Reshaping a nanobody against a DUF4312 protein

The starting design is a 112-residue nanobody aimed at a DUF4312 family protein from Bacillota, and it has no confidently modelled way of sitting on that target. Every structure here, and every gain, loss or draw, is a computational estimate rather than a measurement.

Target sequence: MYKELKHTLSLRGTGESKERAFNDVFSQIKPLVAKTFSNIVLQIEPQEVEVVSAIETSYTEKFLGILFPRKRIRYDIAVNITVRLRMIDMTEIQFEKRNEELSTVQRVLRMQ

Starting nanobody: EVQLVESGGGLVQAGGSLRLSCVASGIPIRRFTFAWYRQPPGNERDWVATISKVDTVYADSVKGRFTVSRDNAKNTLYLQMNSLEPEDTATYYCWDVLNQIWGQGTLVTVSS

Here is the predicted structure of the unmutated complex.
Amino acid sequence: MYKELKHTLSLRGTGESKERAFNDVFSQIKPLVAKTFSNIVLQIEPQEVEVVSAIETSYTEKFLGILFPRKRIRYDIAVNITVRLRMIDMTEIQFEKRNEELSTVQRVLRMQ
Amino acid sequence: EVQLVESGGGLVQAGGSLRLSCVASGIPIRRFTFAWYRQPPGNERDWVATISKVDTVYADSVKGRFTVSRDNAKNTLYLQMNSLEPEDTATYYCWDVLNQIWGQGTLVTVSS
């Protein structure tokens, strides 16, 4: 039932600051693990972070296409994150199947 | 644009072997994490294996029977499936973990 495994995720993050780009990455870890495994996840422990790409992009943003230009900065990162997962594997649990059917007589008596 | 194209699926008798291929374009497979999933008829997609830059991790149900590898020169992932069982019948998908892109799938049918 209880399982531990080491798993590596690849994630992209973006933001107007470096901190926001990394927080964007970290916010995706739990949903991605839930999508990857059908198990109940008890704990996700980050072990290693490898930055695969890190790009700072400067661009000009104009209001109404031509007015009030603003210089903006965007950070884009791609990372590999290795996590230790602690989980409950429910796939080996055998549920006992039961039907609760009442006879016609039993149903009539309970309606009274 | 990232694209994944699986191939190599087919009909095989129980105990047999089959090798699936996933050709990637638009992303180098060497540096990023990819996964194999399978979807049995009428069921959800189940995780099969994940290959990263540093390791390969397998689901317990396939461990010892399935092997993931990559050919960086062909930008291709492989899934070698040995000792196939009828419960391995499914559509097999490769998944680009970084971009969250699925291939079209390739059907594997294992007859008893």

Residues are numbered sequentially along each chain, not by an antibody scheme. Mutations always belong to the binder, and each mutant is compared with the template, meaning the best design so far.

1. R31K changes a CDR1 arginine, which has no reliable contacts while the design lacks a pose. With R31K installed, the nanobody is predicted to be a superior binder, and it becomes the template. A defined complex appears, with K31 resting against target V52 and its backbone hydrogen bonding to target N80. Lysine keeps the positive charge, so its slimmer tip may simply fit more easily.

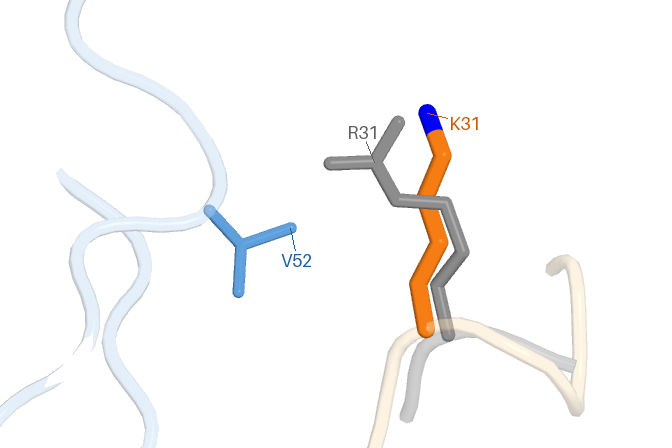
R31K beside target V52, with the old side chain in gray, the new one in orange and target residues in blue. Only one of the repeated predictions is pictured each time, with dashes for its possible hydrogen bonds; the discussion ignores those that don't recur across predictions.

2. K53I replaces a CDR2 lysine that lies against target E50 and forms a salt bridge with it. K53I likely disfavors complex formation strongly, and the model no longer settles on a pose. Isoleucine cannot pair with a carboxylate, so the missing salt bridge is a plausible cause.

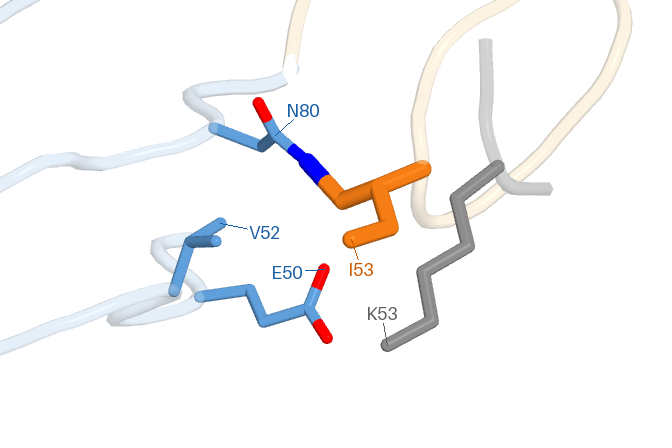
K53I with target E50, V52 and N80.

3. T33L/T50I/S52G alters T33 in CDR1, which hydrogen bonds to target S10 through backbone and side chain, plus T50 and S52 in CDR2, which touch target H7 and T8 respectively. The trio is expected to weaken binding greatly. No dependable pose remains. Losing the hydroxyl at 33 could matter, but the three effects cannot be separated.

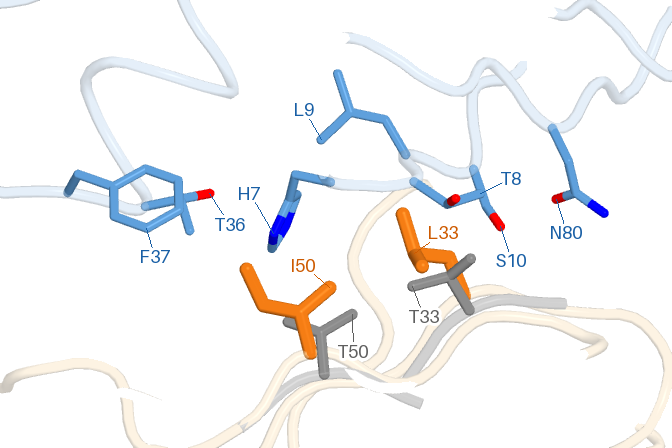
T33L and T50I, laid onto the template's pose, with target H7, T8, L9 and S10.

4. T33N/K53I/L98F changes the hydrogen-bond partner of target S10, the salt-bridge partner of target E50, and a CDR3 leucine lying across target S10, L11 and R12. If tested, this mutant should come out far behind the template. Its placement is uncertain. K53I does similar damage alone, so we learn little about the other two mutations.

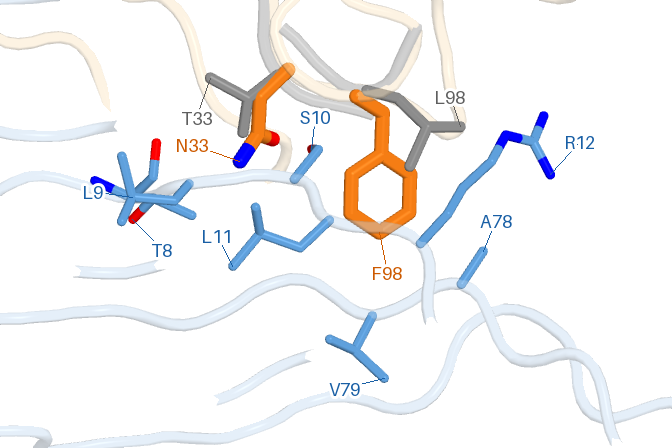
L98F and T33N, laid onto the template's pose, with target T8, S10, L11, R12 and A78.

5. K31R/T56I/V97I restores arginine where lysine meets target V52 and N80, changes a CDR2 threonine with no lasting target contact, and enlarges a CDR3 valine touching target S10. The predicted binding outlook is strongly negative. The mutant has no well-defined pose, like the arginine-bearing start, so undoing the first mutation may be explanation enough.

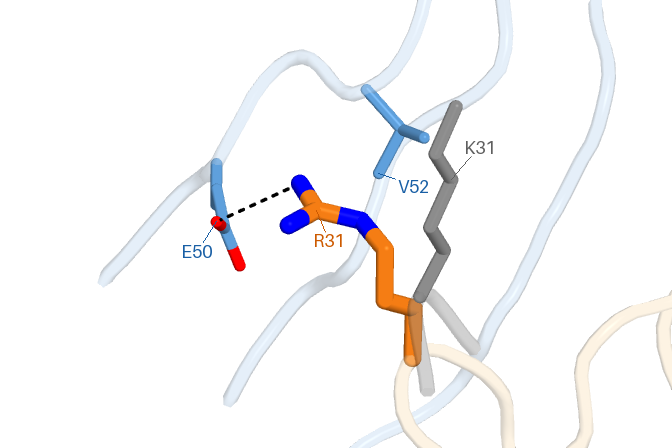
K31R with target E50 and V52.

6. K31H/T50L puts a ring in place of the lysine beside target V52, and leucine in place of the threonine against target H7. With both installed, the nanobody is predicted to be an inferior binder. The model cannot place it with confidence, leaving no contacts to show which new shape fits poorly.

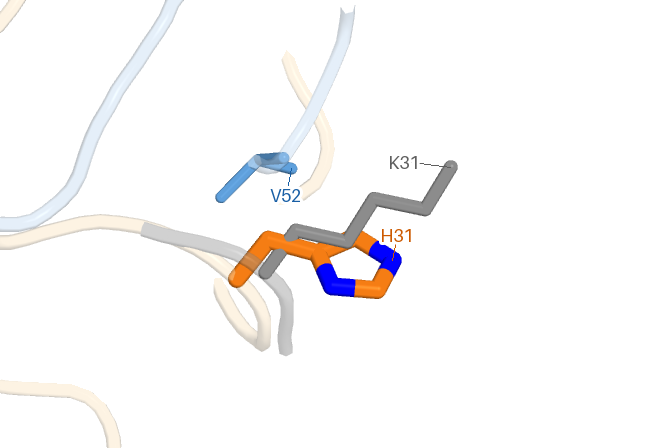
K31H beside target V52.

7. F32M swaps out a CDR1 phenylalanine nestled among target S10, V52 and A78. F32M likely disfavors complex formation by a wide margin, and the pose dissolves. Methionine is also hydrophobic, which suggests that this patch needs the broad, rigid face of a ring and that a flexible, greasy chain will not do.

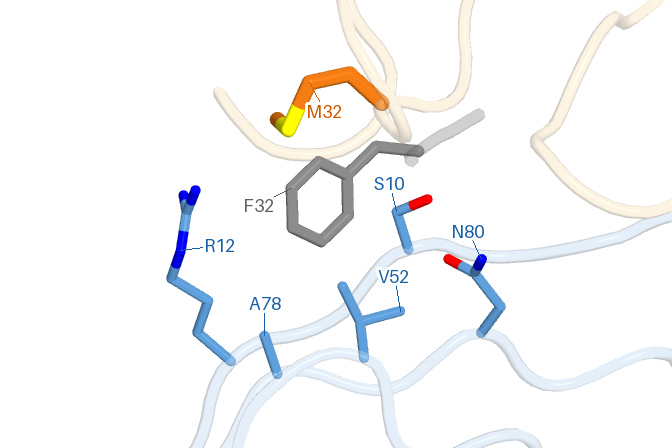
F32M with target S10, R12, V52, A78 and N80.

8. F32L/V54D/L98Y changes that same phenylalanine, a CDR2 valine that only grazes target T8, and the leucine over target S10, L11 and R12. The combination is expected to weaken binding sharply. No convincing complex forms. That fits a need for the ring at 32, although either of the other mutations could contribute.

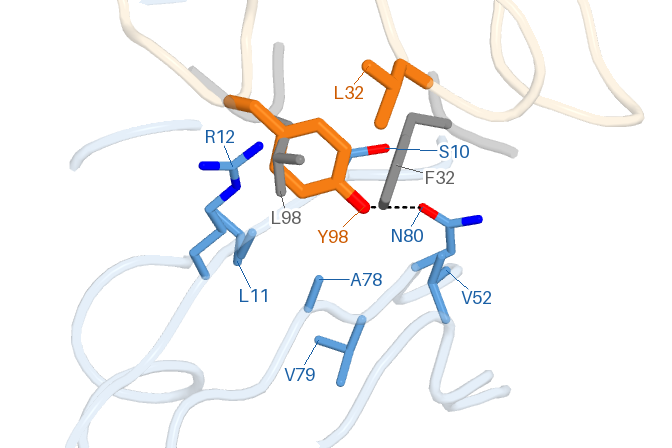
L98Y and F32L with target S10, L11, R12, V52 and A78.

9. K31R/V97I repeats mutant 5 without T56I, changing the lysine at target V52 and N80 and the valine at target S10. If tested, it should finish well behind the template. The pose is again unresolved, so T56I is not needed for the loss. Arginine remains a suspect, though V97I is never tried without it.

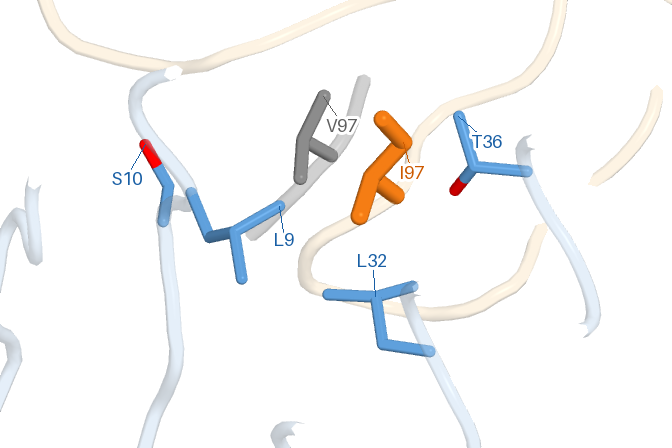
V97I with target L9, S10, L32 and T36.

10. T33W/N99K replaces the threonine bonded to target S10 and a CDR3 asparagine that hydrogen bonds to target R12. The computed outlook for binding is very poor, with no trustworthy pose. Tryptophan may be too large for a threonine's place, and lysine would bring positive charge toward an arginine; either could be responsible.

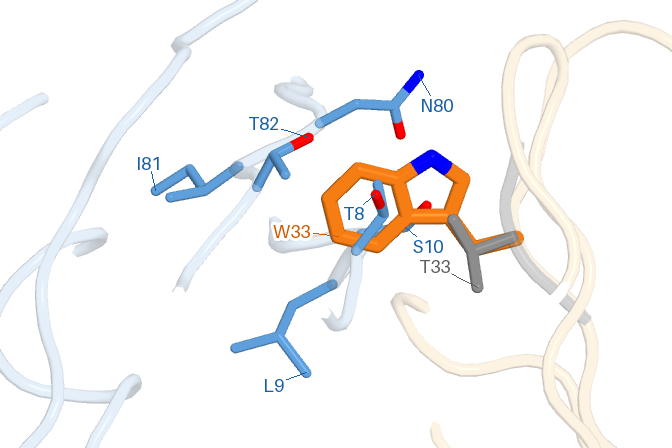
T33W, laid onto the template's pose, with target T8, L9, S10, N80 and T82.

11. K31E/D55T/V97E reverses the charge beside target V52 and N80, replaces a CDR2 aspartate brushing target K6 and T8, and puts an acid in place of the valine on target S10. With these installed, the nanobody is predicted to be a far superior binder, and all three carry forward. E97 lies along target L9 and L32 and hydrogen bonds to the backbone of target S10, while binder L98 now reaches target A78. E31 keeps the backbone bond to target N80 but sits near the like-charged target E50, and T55 only skims target K6. Binder Y37 and W47 lose their contacts with target T36 and H7, respectively. Glutamate's reach and polar tip make E97 an attractive explanation, but no mutant isolates it.

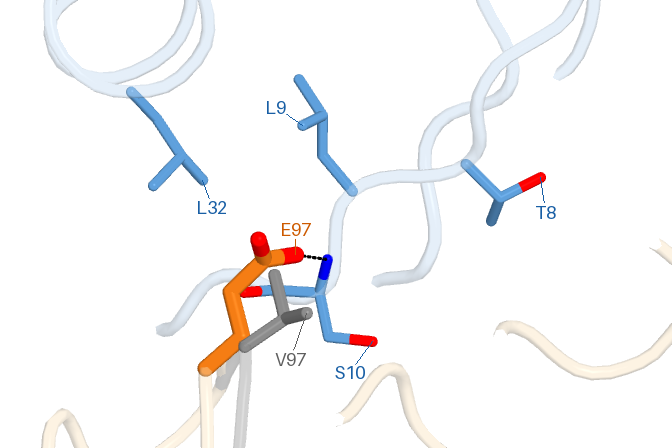
V97E with target T8, L9, S10 and L32.

12. E31L/T33Y/T50L changes the glutamate bonded through its backbone to target N80, the threonine against target H7, and T33, which now hydrogen bonds to the backbone of target T8 as well as to S10. The set likely disfavors complex formation heavily. The nanobody loses its defined position. Any relief from removing the acid near target E50 seems to be outweighed, perhaps by tyrosine's bulk at 33.

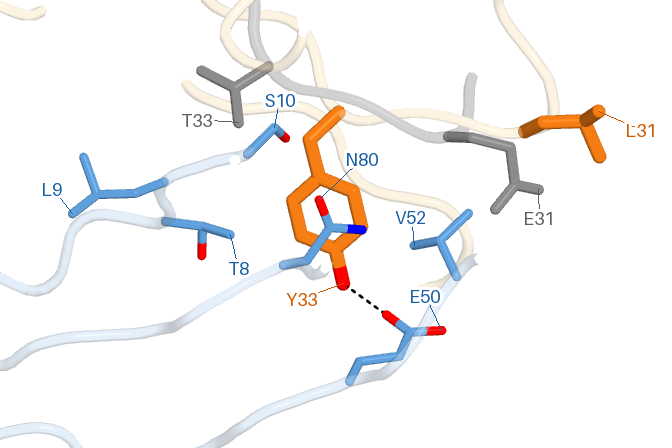
T33Y and E31L with target T8, S10, E50, V52 and N80.

13. T50I/V57T changes two CDR2 residues, the threonine on target H7 and a valine on target F37. The pair is expected to improve binding, and it joins the template. I50 stays on target H7, while T57 rests on target L5. Binder T55 now sits properly against target K6, and framework W47 gains a hydrogen bond to the backbone of target T36. Isoleucine may offer the histidine ring a better nonpolar surface, though the credit belongs to the pair. T50I also appeared in mutant 3, a reminder that a poor combination need not condemn each member.

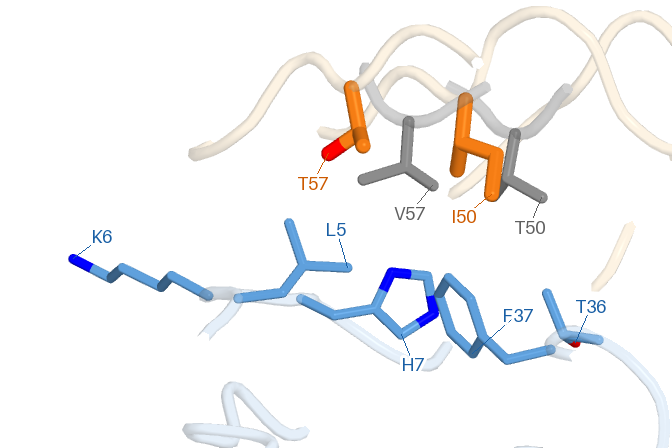
T50I and V57T with target L5, K6, H7, T36 and F37.

14. T55D/T57V/L98V reverts the threonines on target K6 and L5, and shortens the leucine spanning target S10, L11, R12 and A78. If tested, this mutant should trail the template, which stays in place. D55 makes only glancing contact with target K6, despite their opposite charges, and V57 still meets target L5. V98 keeps its other partners but falls short of target A78. Thinner packing at 55 and 98 is a reasonable explanation.

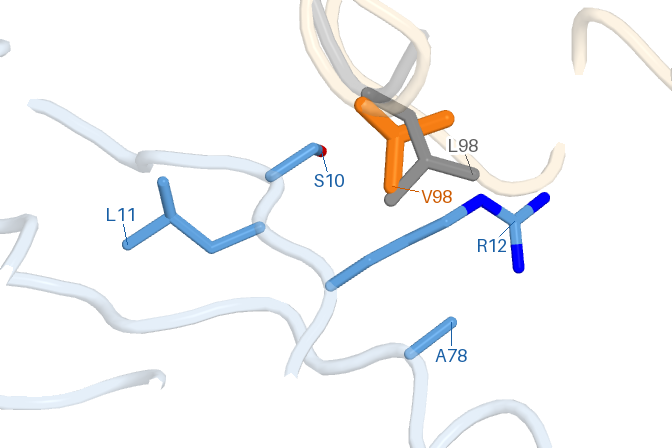
L98V with target S10, L11, R12 and A78.

15. E31L/T33Q/S52L alters the glutamate now touching target V52, the threonine bonded to target T8 and S10, and the serine against target T8. The predicted binding outlook is decidedly negative. L31 preserves the contacts with target V52 and N80, and L52 touches target T8 and N80, but Q33 retains only its backbone bond to target S10. Binder W47 and T55 lose their packing on target T36 and K6, and the salt bridge from framework D60 to target K3 breaks. Longer side chains at 33 and 52 may push the nanobody out of its close fit.

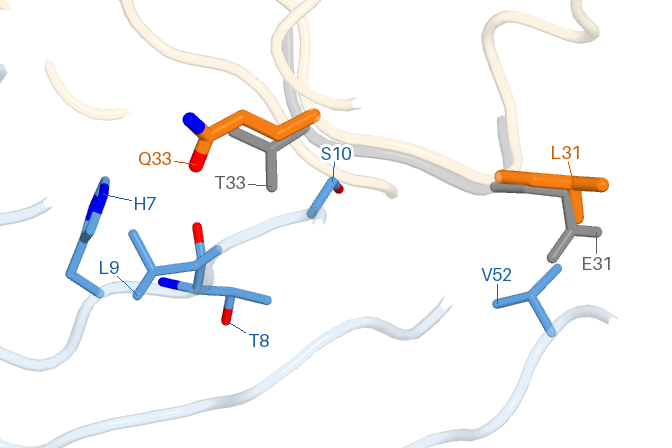
T33Q and E31L with target H7, T8, L9, S10 and V52.

16. E31H/I50V/S52N changes the residues resting on target V52, H7 and T8, respectively. With these installed, the nanobody is predicted to be a much inferior binder. Each new residue keeps those partners, yet binder W47 lets go of target T36, and T55 no longer presses on target K6. The local contacts do not explain so large a drop, though a shift in overall seating might.

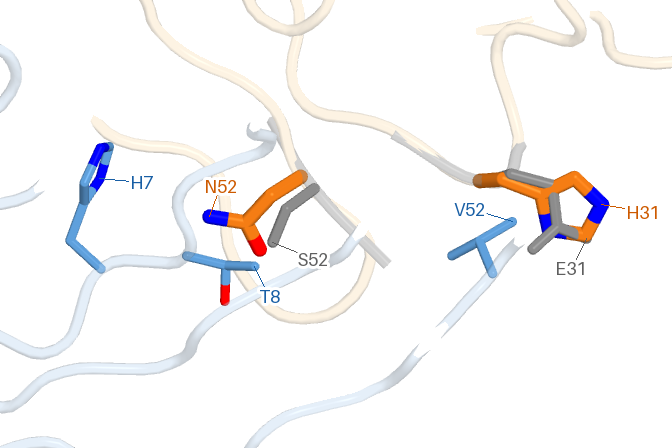
E31H and S52N with target H7, T8 and V52.

17. T33N/T57Y replaces the threonine bonded to target T8 and S10 and the threonine on target L5. The pair likely disfavors complex formation markedly. N33 keeps the bonds involving a backbone but loses the side-chain bond to target S10. Y57 touches target L5 and H7 and hydrogen bonds to the backbone of target K6, while binder W47 comes away from target T36 and F37. Tyrosine's new contacts may come at the expense of the framework's, although T33N could share the blame.

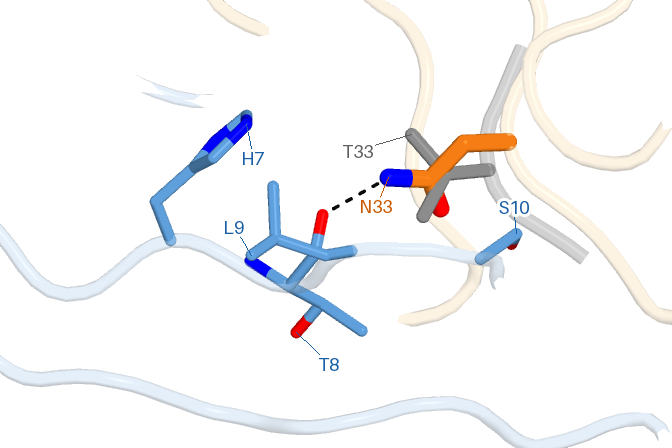
T33N with target H7, T8, L9 and S10.

18. T55E lengthens and charges the residue lying against target K6. T55E is expected to leave binding about as it is, so the template keeps threonine. E55 touches target K6 and H7 and hydrogen bonds to both the backbone and side chain of target T8. The cost of drawing a flexible, charged group out of water may cancel what these bonds provide.

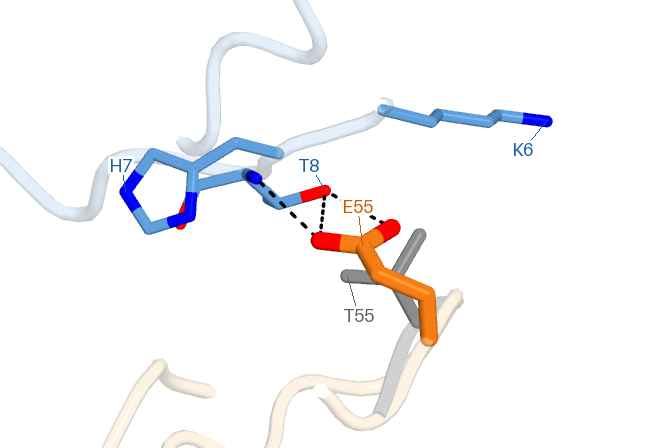
T55E with target K6, H7 and T8.

The best design overall is mutant 13, which differs from the start by R31E/T50I/D55T/V57T/V97E. It has a confidently modelled interface and is predicted to bind far better than the starting nanobody.

Final nanobody: EVQLVESGGGLVQAGGSLRLSCVASGIPIREFTFAWYRQPPGNERDWVAIISKVTTTYADSVKGRFTVSRDNAKNTLYLQMNSLEPEDTATYYCWDELNQIWGQGTLVTVSS

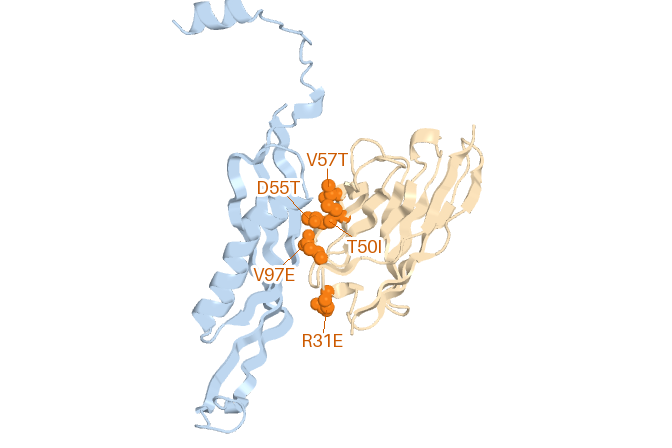
The final complex, with the target in pale blue, the binder in pale orange and side chains that differ from the start as orange spheres.

The predictions favor a binder that follows the target's strand from K3 to R12 and also covers the patch around target V52, A78 and N80. The clearest requirements, each backed by a single mutation, are an aromatic ring at binder position 32, against target S10, V52 and A78, and a positive residue at 53 to pair with target E50. Small hydroxyl-bearing residues appear to suit 33 and 52, beside target T8 and S10, although those positions only ever change in combinations.

In CDR3, the favored arrangement has glutamate at 97 reaching the backbone of target S10, leucine at 98 stretching to target A78, and asparagine at 99 bonding to target R12. In CDR2, it has isoleucine at 50 on target H7, threonine at 57 on target L5, and threonine or glutamate at 55 on target K6. Position 31 bonds to target N80 through its backbone and can carry either charge, as lysine or glutamate. Framework W47 and D60 extend the interface to target T36, F37 and K3.

The predictions argue against arginine at 31, removing the ring at 32 or the charge at 53, and adding bulk at 33 or 52. They also caution against new local contacts that come with a loss of framework contact elsewhere.